User: The target is the ribosome maturation factor RimM from Propionimicrobium, possibly just one domain of it.

Target sequence: MGFEMTEVIVAKIGRAHGIRGDFFIDLRTDEPELRFKVGEKLKIQGEKIFREVTANRKQGNRLVLHLQGIDDRNLSEALTGKLLFAEVGDESPADPEEFYDRQLIGLQLLASEGENLGEITEVWHAPAQDILVAGEIAVPFVSELVERIDLGSKSAVLTDKGSQVVGR

Starting minibinder, 69 residues: SDEDYTEERLKAFFLKNRDEFSDEFREVFSTLLFEPGGLELRKNGKMSSRQVKLLWRFLEGYLAAARAQ

The predicted pose of the binder on its target:
Amino acid sequence: MGFEMTEVIVAKIGRAHGIRGDFFIDLRTDEPELRFKVGEKLKIQGEKIFREVTANRKQGNRLVLHLQGIDDRNLSEALTGKLLFAEVGDESPADPEEFYDRQLIGLQLLASEGENLGEITEVWHAPAQDILVAGEIAVPFVSELVERIDLGSKSAVLTDKGSQVVGR
Amino acid sequence: SDEDYTEERLKAFFLKNRDEFSDEFREVFSTLLFEPGGLELRKNGKMSSRQVKLLWRFLEGYLAAARAQ
């Protein structure tokens, strides 16, 4: 349960842009269109609260953001060099871009009722989804088939359907 | 044997049974099998025999589960 609230670094705040609190960011994620979409919530390093992304746009090869409450240049200038975090919630196991291969490799693959199906030793990458590989089992990492990733117990738990598909 | 597990035969197996997959899964697996980057770990532009074998076993399991309902 303690890993359900994991924060991940998604960007480093660059220079202020304009007078209304916009700023450039240096990306620290492979999925910027998901992480910086208007409506997403990000936390500035050193703050306790999450702020809504209220605008994003490309300028050249860089991304410019506006965050709720950061509404003038004095505020955005004070943020230069700070990190931005996204929170991985309880539903994060259905979102594969929030887990790196090294977090998944070594987990025990479990059937929905608890049978240990073997250790995940490979992750195969595809545009729509990754595929988890344990022994002779390959299973797409999608919410229909994978119920959750539990980093505390070092397990990846299949749904009832996922278990049925792999013969459990 | 492993010689029987070719990408061409995996594609044929998927297409033969495509109406038994859910709409969402059919789209996902079609992308994986037929789009040029559908699986990034291909060597020399081809799936390995092991990749084909394990994906084939997954599809067989999916079909068995769907038919049992």
């Amino acid at each position: 349960m303690g890993f359900e609230m994991t924060e991940v670094i998604v960007a480093k705040i660059g220079r202020a842009h304009g007078i209304r609190g916009d700023f450039f960011i240096d990306l620290r994620t492979d999925e910027p269109e998901l992480r910086f979409k208007v409506g997403e919530k990000l936390k500035i390093q050193g703050e306790k609260i999450f702020r809504e992304v209220t605008a994003n746009r490309k300028q050249g090869n860089r991304l410019v953001l506006h965050l709720q409450g950061i509404d003038d240049r004095n505020l955005s200038e004070a943020l230069t060099g700070k990190l931005l975090f996204a929170e991985v919630g309880d539903e994060s196991p259905a979102d594969p871009e929030e887990f790196y291969d090294r977090q998944l490799i070594g987990l025990q693959l479990l059937a929905s009722e608890g049978e240990n199906l073997g250790e995940i030793t490979e992750v195969w990458h595809a545009p729509a989804q990754d595929i988890l590989v344990a022994g002779e089992i390959a299973v797409p990492f999608v919410s229909e088939l994978v119920e959750r990733i539990d980093l505390g117990s070092k397990s990846a738990v299949l749904t009832d359907k996922g278990s049925q598909v792999v013969g459990r | 044997s492993d010689e029987d597990y070719t990408e061409e035969r995996l594609k044929a197996f998927f297409l033969k049974n495509r109406d038994e997959f859910s709409d969402e899964f059919r789209e996902v697996f079609s992308t994986l099998l037929f789009e040029p980057g559908g699986l990034e770990l291909r060597k020399n532009g081809k799936m390995s025999s092991r990749q084909v074998k394990l994906l084939w076993r997954f599809l067989e399991g999916y079909l068995a589960a769907a038919r049992a309902q």

Where does the binder sit?

Expert: It covers a target strand bearing E122 and W124, the loop from H125 to Q129, and a surface that includes E136, P140, L145 and a helix bearing K161, Q164 and V165. Residues numbered above 69 always belong to the target. All structures and binding outcomes here are computed predictions, not measurements.

User: In the first trial, do E40A and R50P give better affinity than the start?

Expert: No, predicted affinity is poorer, so the start stays. Binder A40 still touches H125 but loses the backbone hydrogen bond to it. P50 gives up arginine's salt bridge with E122 and hydrogen bond to the G135 backbone. Either change could be responsible.

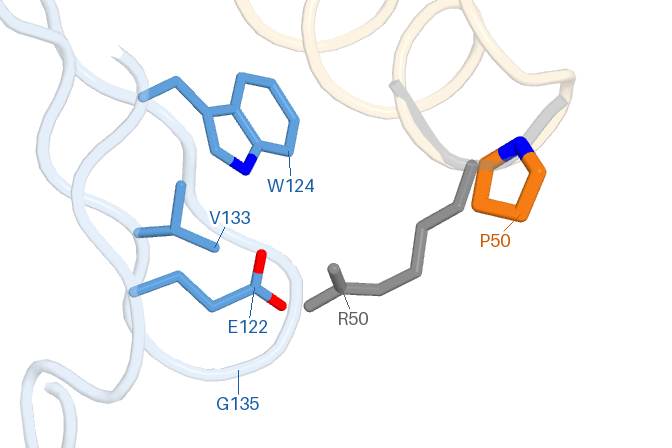
R50P beside target E122, W124 and G135, with the old side chain gray, the new one orange and target residues blue. Throughout, dashed lines are the polar contacts of just the one model drawn; the text counts only contacts that most of the models share.

User: Do F25D and Q51I enhance binding?

Expert: No, predicted binding is essentially unaltered, and neither is kept. Binder F25 grazes P140, whereas D25 forms a salt bridge with K161 but lies near the negative E144, so attraction and repulsion may cancel. I51 rests on W124 as glutamine does.

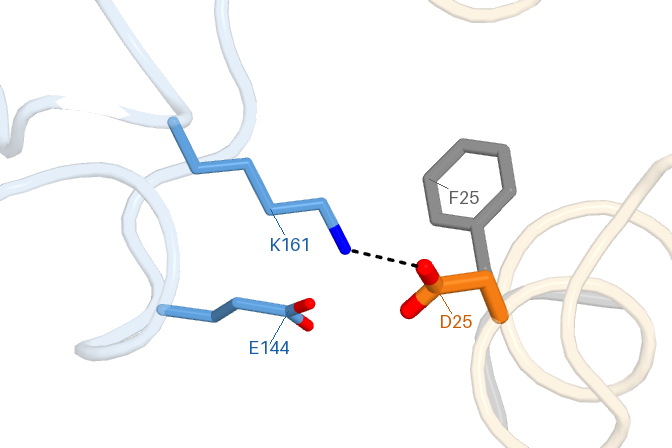
F25D near target E144 and K161, with the old binder laid onto the new pose.

User: Do G38I and G61Y weaken or strengthen binding?

Expert: They weaken it in the prediction and are dropped. Both glycines only skim the target, while I38 meets P127 and Y61 covers V165, V166 and G167. However, binder A65 loses Q164 and V165, and E40 loses its backbone bond to H125. The added bulk may displace more useful contacts.

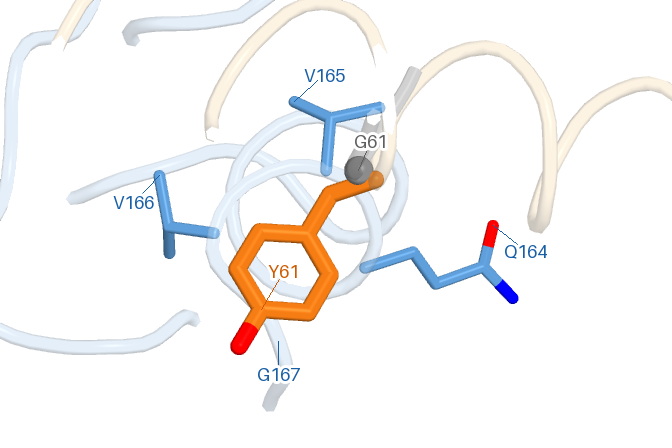
G61Y beside target Q164, V165, V166 and G167.

User: Is E24Q with A65V an upgrade?

Expert: Yes, a predicted upgrade, making this the best design so far. In binder helix 3, V65 keeps alanine's contacts with Q164 and V165 and adds K161, plausibly filling out the fit against that helix. In helix 2, Q24 brushes V142 and E144, where glutamate has no lasting contact. Removing negative charge near E144 may also help.

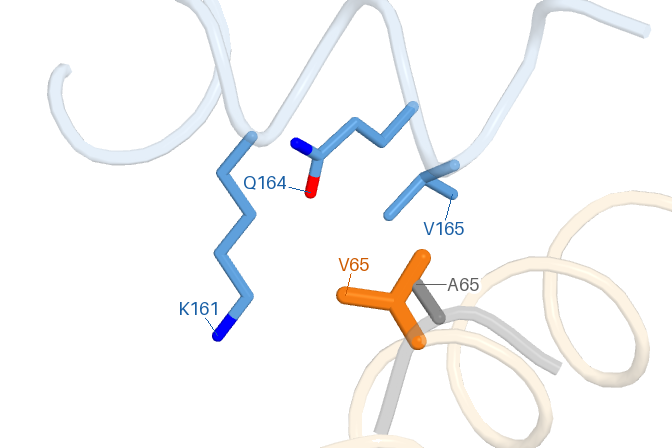
A65V beside target K161, Q164 and V165.

User: Is the L41K, Y62Q variant worse than that design?

Expert: Yes, it is predicted to bind worse and is set aside. Binder K41 loses leucine's contact with W124, and Q62 keeps V165 but loses tyrosine's contact with K161. Reduced packing at either position could explain it.

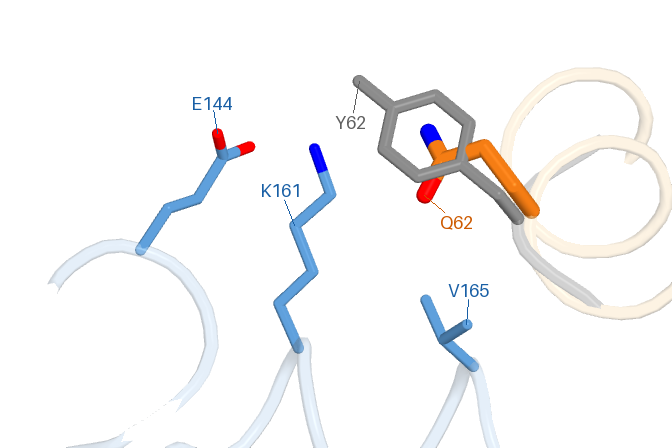
Y62Q near target E144, K161 and V165.

User: Do G37D and L54P improve affinity?

Expert: Yes, predicted affinity is better, and both carry forward. In binder helix 3, P54 retains leucine's contacts with W124 and E136 and adds A138, while neighbouring K53 settles against E136. Proline often strains a helix, but here it may adjust the local fit. In the binder's loop, D37 loses glycine's faint touch on P127. Neither change is tested alone.

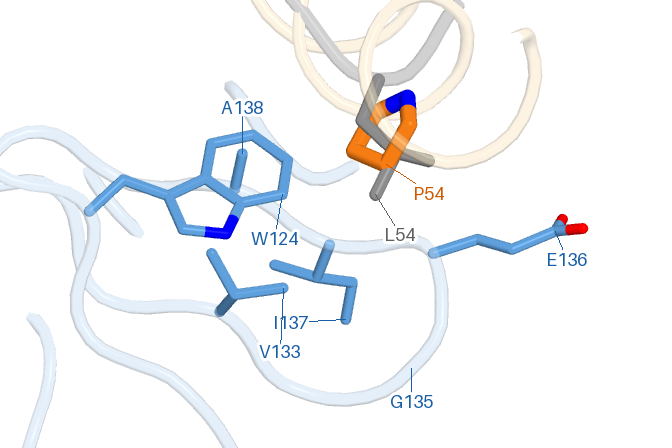
L54P beside target W124, E136 and A138.

User: Does the E27M, P54A variant enhance binding?

Expert: No, it reduces modelled binding and is not kept. Binder M27 only grazes A128, which glutamate lies against. A54 keeps W124 but loses E136 and A138, and binder K53 stops packing against E136. Both patches seem to loosen.

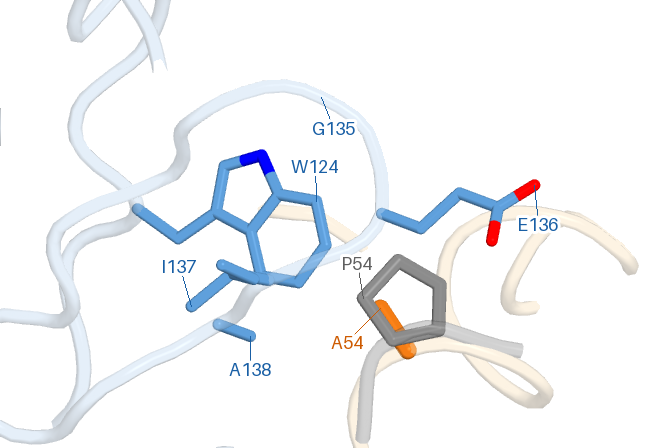
P54A near target W124, E136 and A138.

User: Do L41F and P54L strengthen or weaken it?

Expert: They weaken predicted binding, so both are dropped. Binder F41 meets W124 just as leucine does. L54 keeps W124 and E136 but loses A138, and the salt bridge from binder K53 to E136 disappears. Those losses may matter, though the larger ring at 41 could contribute.

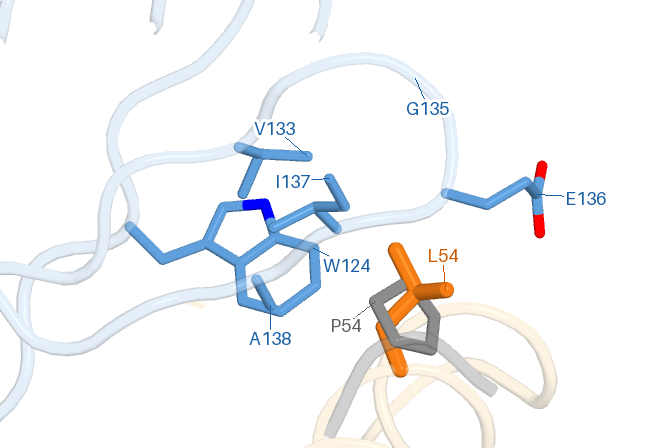
P54L beside target W124, E136 and A138.

User: Are F25V and L41E an upgrade over the best design so far?

Expert: Yes, a computed upgrade, and both are kept. Binder E41 preserves leucine's packing against W124 and adds hydrogen bonding to H125, including its backbone. V25 gives up phenylalanine's packing on P140, V142, E144 and L145, only skimming the last two, but binder S22 now hydrogen bonds to E144, and Q24 to S143 and the E144 backbone. The smaller side chain may let these polar neighbours approach. Either set of new bonds could account for the gain.

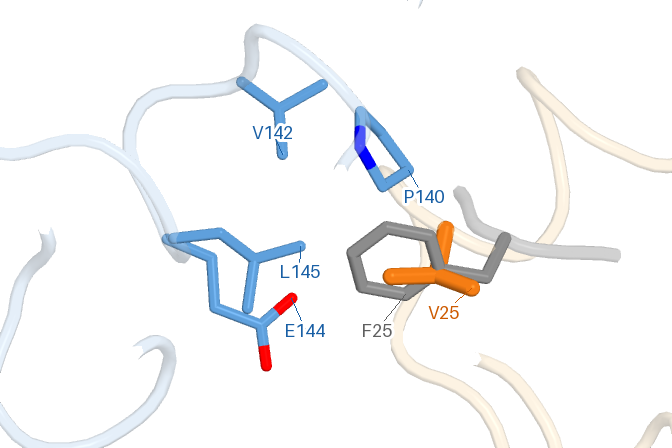
F25V near target P140, V142, E144 and L145.

User: Is the E3A, D37G variant worse at binding?

Expert: No, the predictions are comparable, and the best design so far stands. Binder position 3 makes no lasting contact with either side chain, and G37 loses only aspartate's slight touch on P127. Both positions appear peripheral.

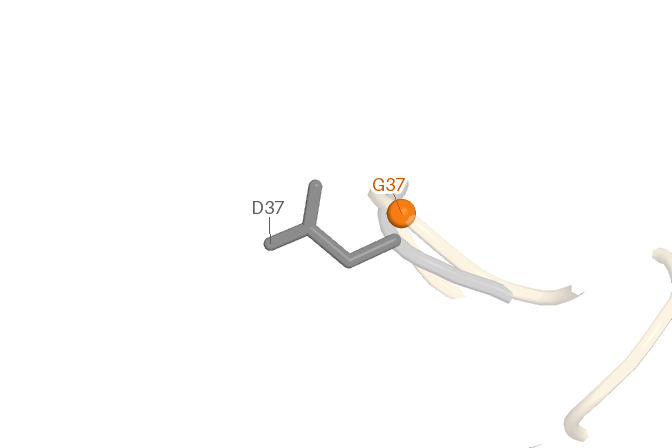
D37G, with no target residue close enough to be drawn.

User: Do E40R and S49K give better affinity?

Expert: No, expected affinity is about equal, and neither is adopted. Binder R40 keeps both the packing and the backbone bond with H125 despite the reversed charge, suggesting that backbone placement matters more than charge here. Binder position 49 stays out of steady contact.

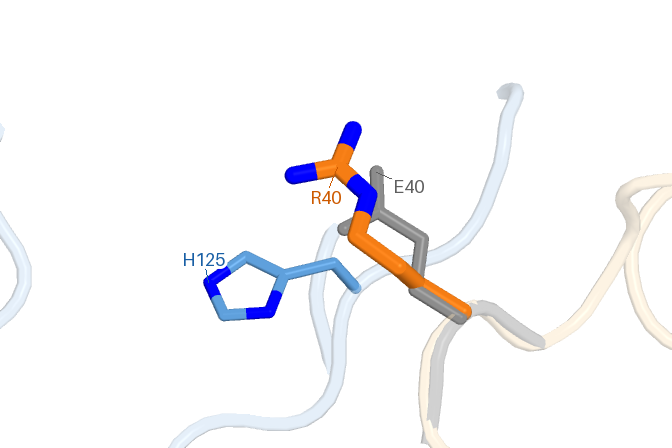
E40R beside target H125.

User: Do V25A and R50Q enhance binding?

Expert: No, they greatly reduce predicted binding and are discarded. Binder Q50 loses the salt bridge with E122 and merely brushes W124. A25 loses valine's light contacts with E144 and L145, and the bonds from binder Q24 to S143 and E144 vanish too. Weakening separate anchors together may explain the size of the drop.

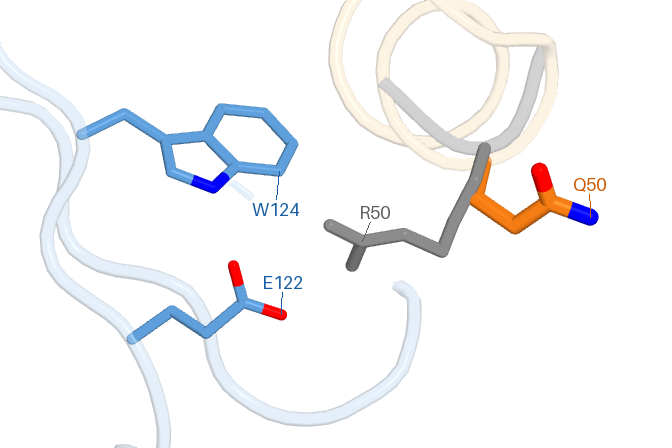
R50Q near target E122 and W124.

User: Do L55I and F58I weaken or strengthen binding?

Expert: Neither; modelled binding is steady, and they are not kept. Binder I55 still lies against W124. I58 retains V165 but loses phenylalanine's reach to P140 and L145, while binder F29 picks up I131 and P140, perhaps compensating.

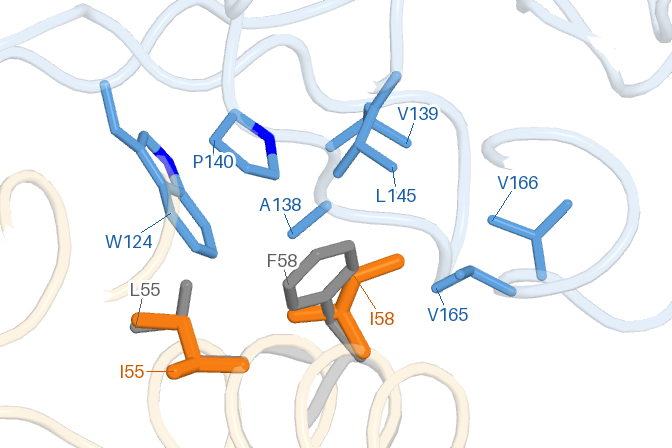
F58I and L55I near target W124, P140, L145 and V165.

User: Is K53R with P54L an upgrade?

Expert: No, it is a predicted sideways move and is not carried forward. Binder R53 preserves lysine's salt bridge with E136, and L54 touches W124 as well as the E136 that proline contacts. The earlier trial with P54L loses that bridge and fares worse, so the bridge may matter more than proline itself, although the designs also differ elsewhere.

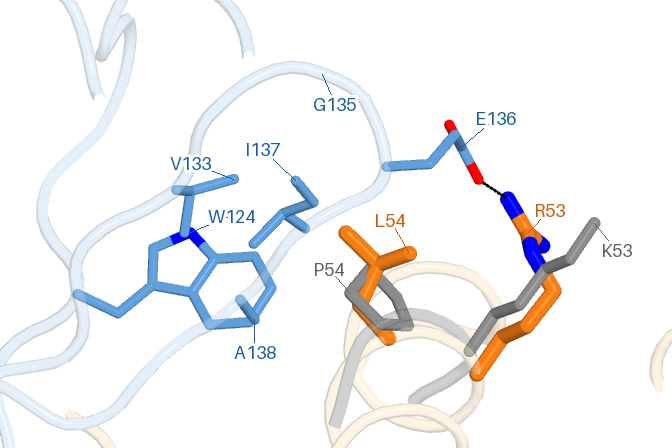
P54L and K53R beside target W124, G135 and E136.

User: Is the E40Y, Y62Q variant worse than the best design so far?

Expert: Yes, far worse in the prediction, so it is dropped. Binder Y40 keeps the H125 contacts and reaches the target's L27, R28, T29, A126 and P127. But the pose shifts, and binder E27, T31 and L32 lose their hold on the target loop from A126 to A128. Q62 still hydrogen bonds to E144 and touches V165, yet lacks tyrosine's packing against E144 and K161. The new contacts apparently cannot repay these losses.

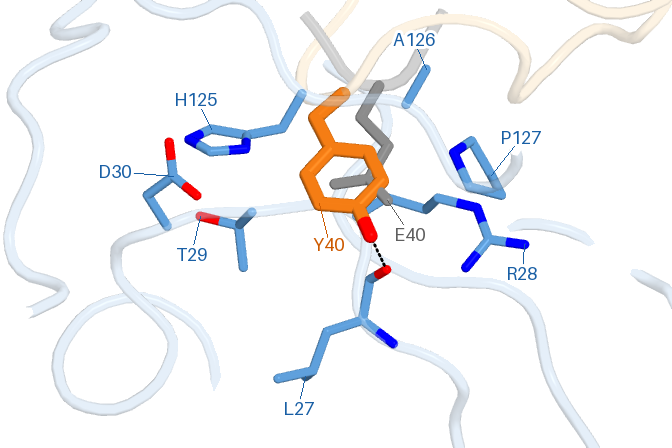
E40Y near target L27, R28, T29 and H125, with the old binder laid onto the new pose.

User: Do E40N and V65E give better affinity?

Expert: No, computed affinity is poorer, and neither stays. Binder N40 loses the backbone bond and only grazes H125, while neighbouring E41 loses its own hold on that histidine. E65 keeps valine's contacts with K161, Q164 and V165, so the contacts point toward the loop, though a charge at 65 may also cost something.

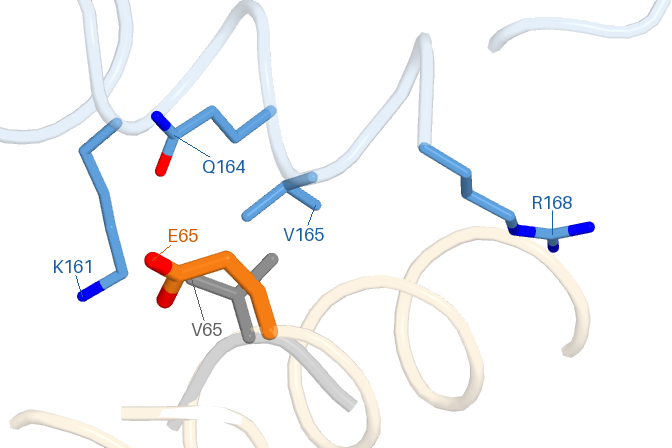
V65E beside target K161, Q164, V165 and R168.

User: Does the F29M, L55M variant enhance binding?

Expert: No, predicted binding is about the same, and the design stays as it is. Binder M55 rests on W124 like leucine, and M29 loses only a faint contact with P140. The bridge from binder K53 to E136 also goes, so it seems dispensable in this setting.

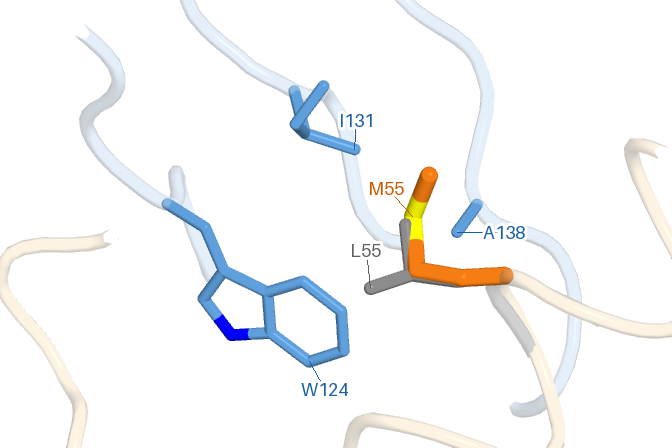
L55M near target W124, I131 and A138.

User: Do E40Y and Y62R weaken or strengthen binding?

Expert: They weaken predicted binding sharply and are not kept. Before the changes, binder E40 holds H125, and Y62 lies against E144, K161 and V165. The variant cannot be placed reliably on the target, so there are no new contacts to explain the drop.

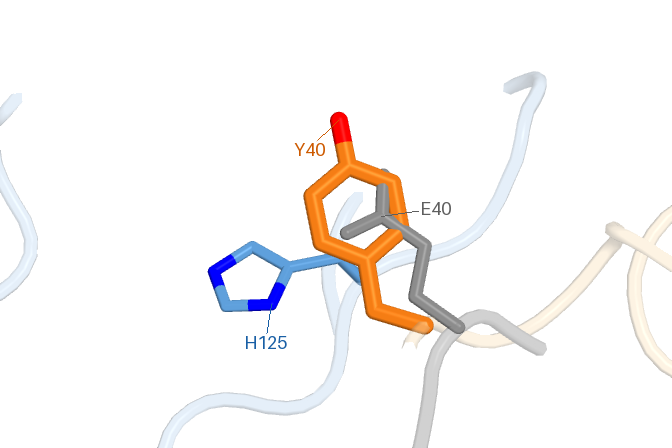
E40Y near target H125, with the variant laid onto the earlier design's pose.

User: Which design is best overall, and what does this target want?

Expert: The design carrying E24Q, F25V, G37D, L41E, L54P and A65V ranks best, with a confidently modelled interface and far better predicted binding than the start.

Its sequence: SDEDYTEERLKAFFLKNRDEFSDQVREVFSTLLFEPDGLEERKNGKMSSRQVKPLWRFLEGYLAVARAQ

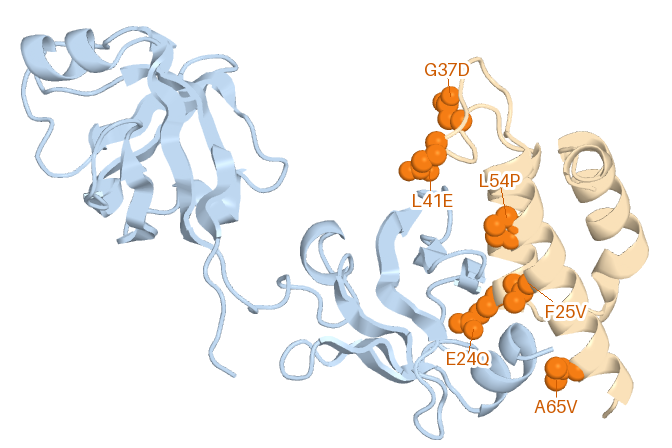
The final complex, with the target pale blue, the binder pale orange and side chains that differ from the start as orange spheres.

Because the changes come in pairs, preferences at single positions are inferences. The predictions favor a binder loop that holds H125, through the backbone of glutamate or arginine at 40 and a hydrogen-bonding glutamate at 41. Near S143 and E144, they favor polar binder residues S22 and Q24 beside a modest valine at 25, with the rest of helix 2 lying along the target loop from A126 to Q129.

On binder helix 3, they favor arginine at 50 for E122, a nonpolar side chain at 55 for W124, and a hydrophobic 58, tyrosine at 62 and valine at 65 around V165. Proline at 54 suits the surface by E136, though leucine paired with R53 is comparable.

The changes to avoid are those found in variants predicted to bind worse: removing R50 or Y62, putting tyrosine, asparagine or alanine at 40, placing lysine at 41, shrinking 25 or 54 to alanine, and adding bulk at 38 and 61 together.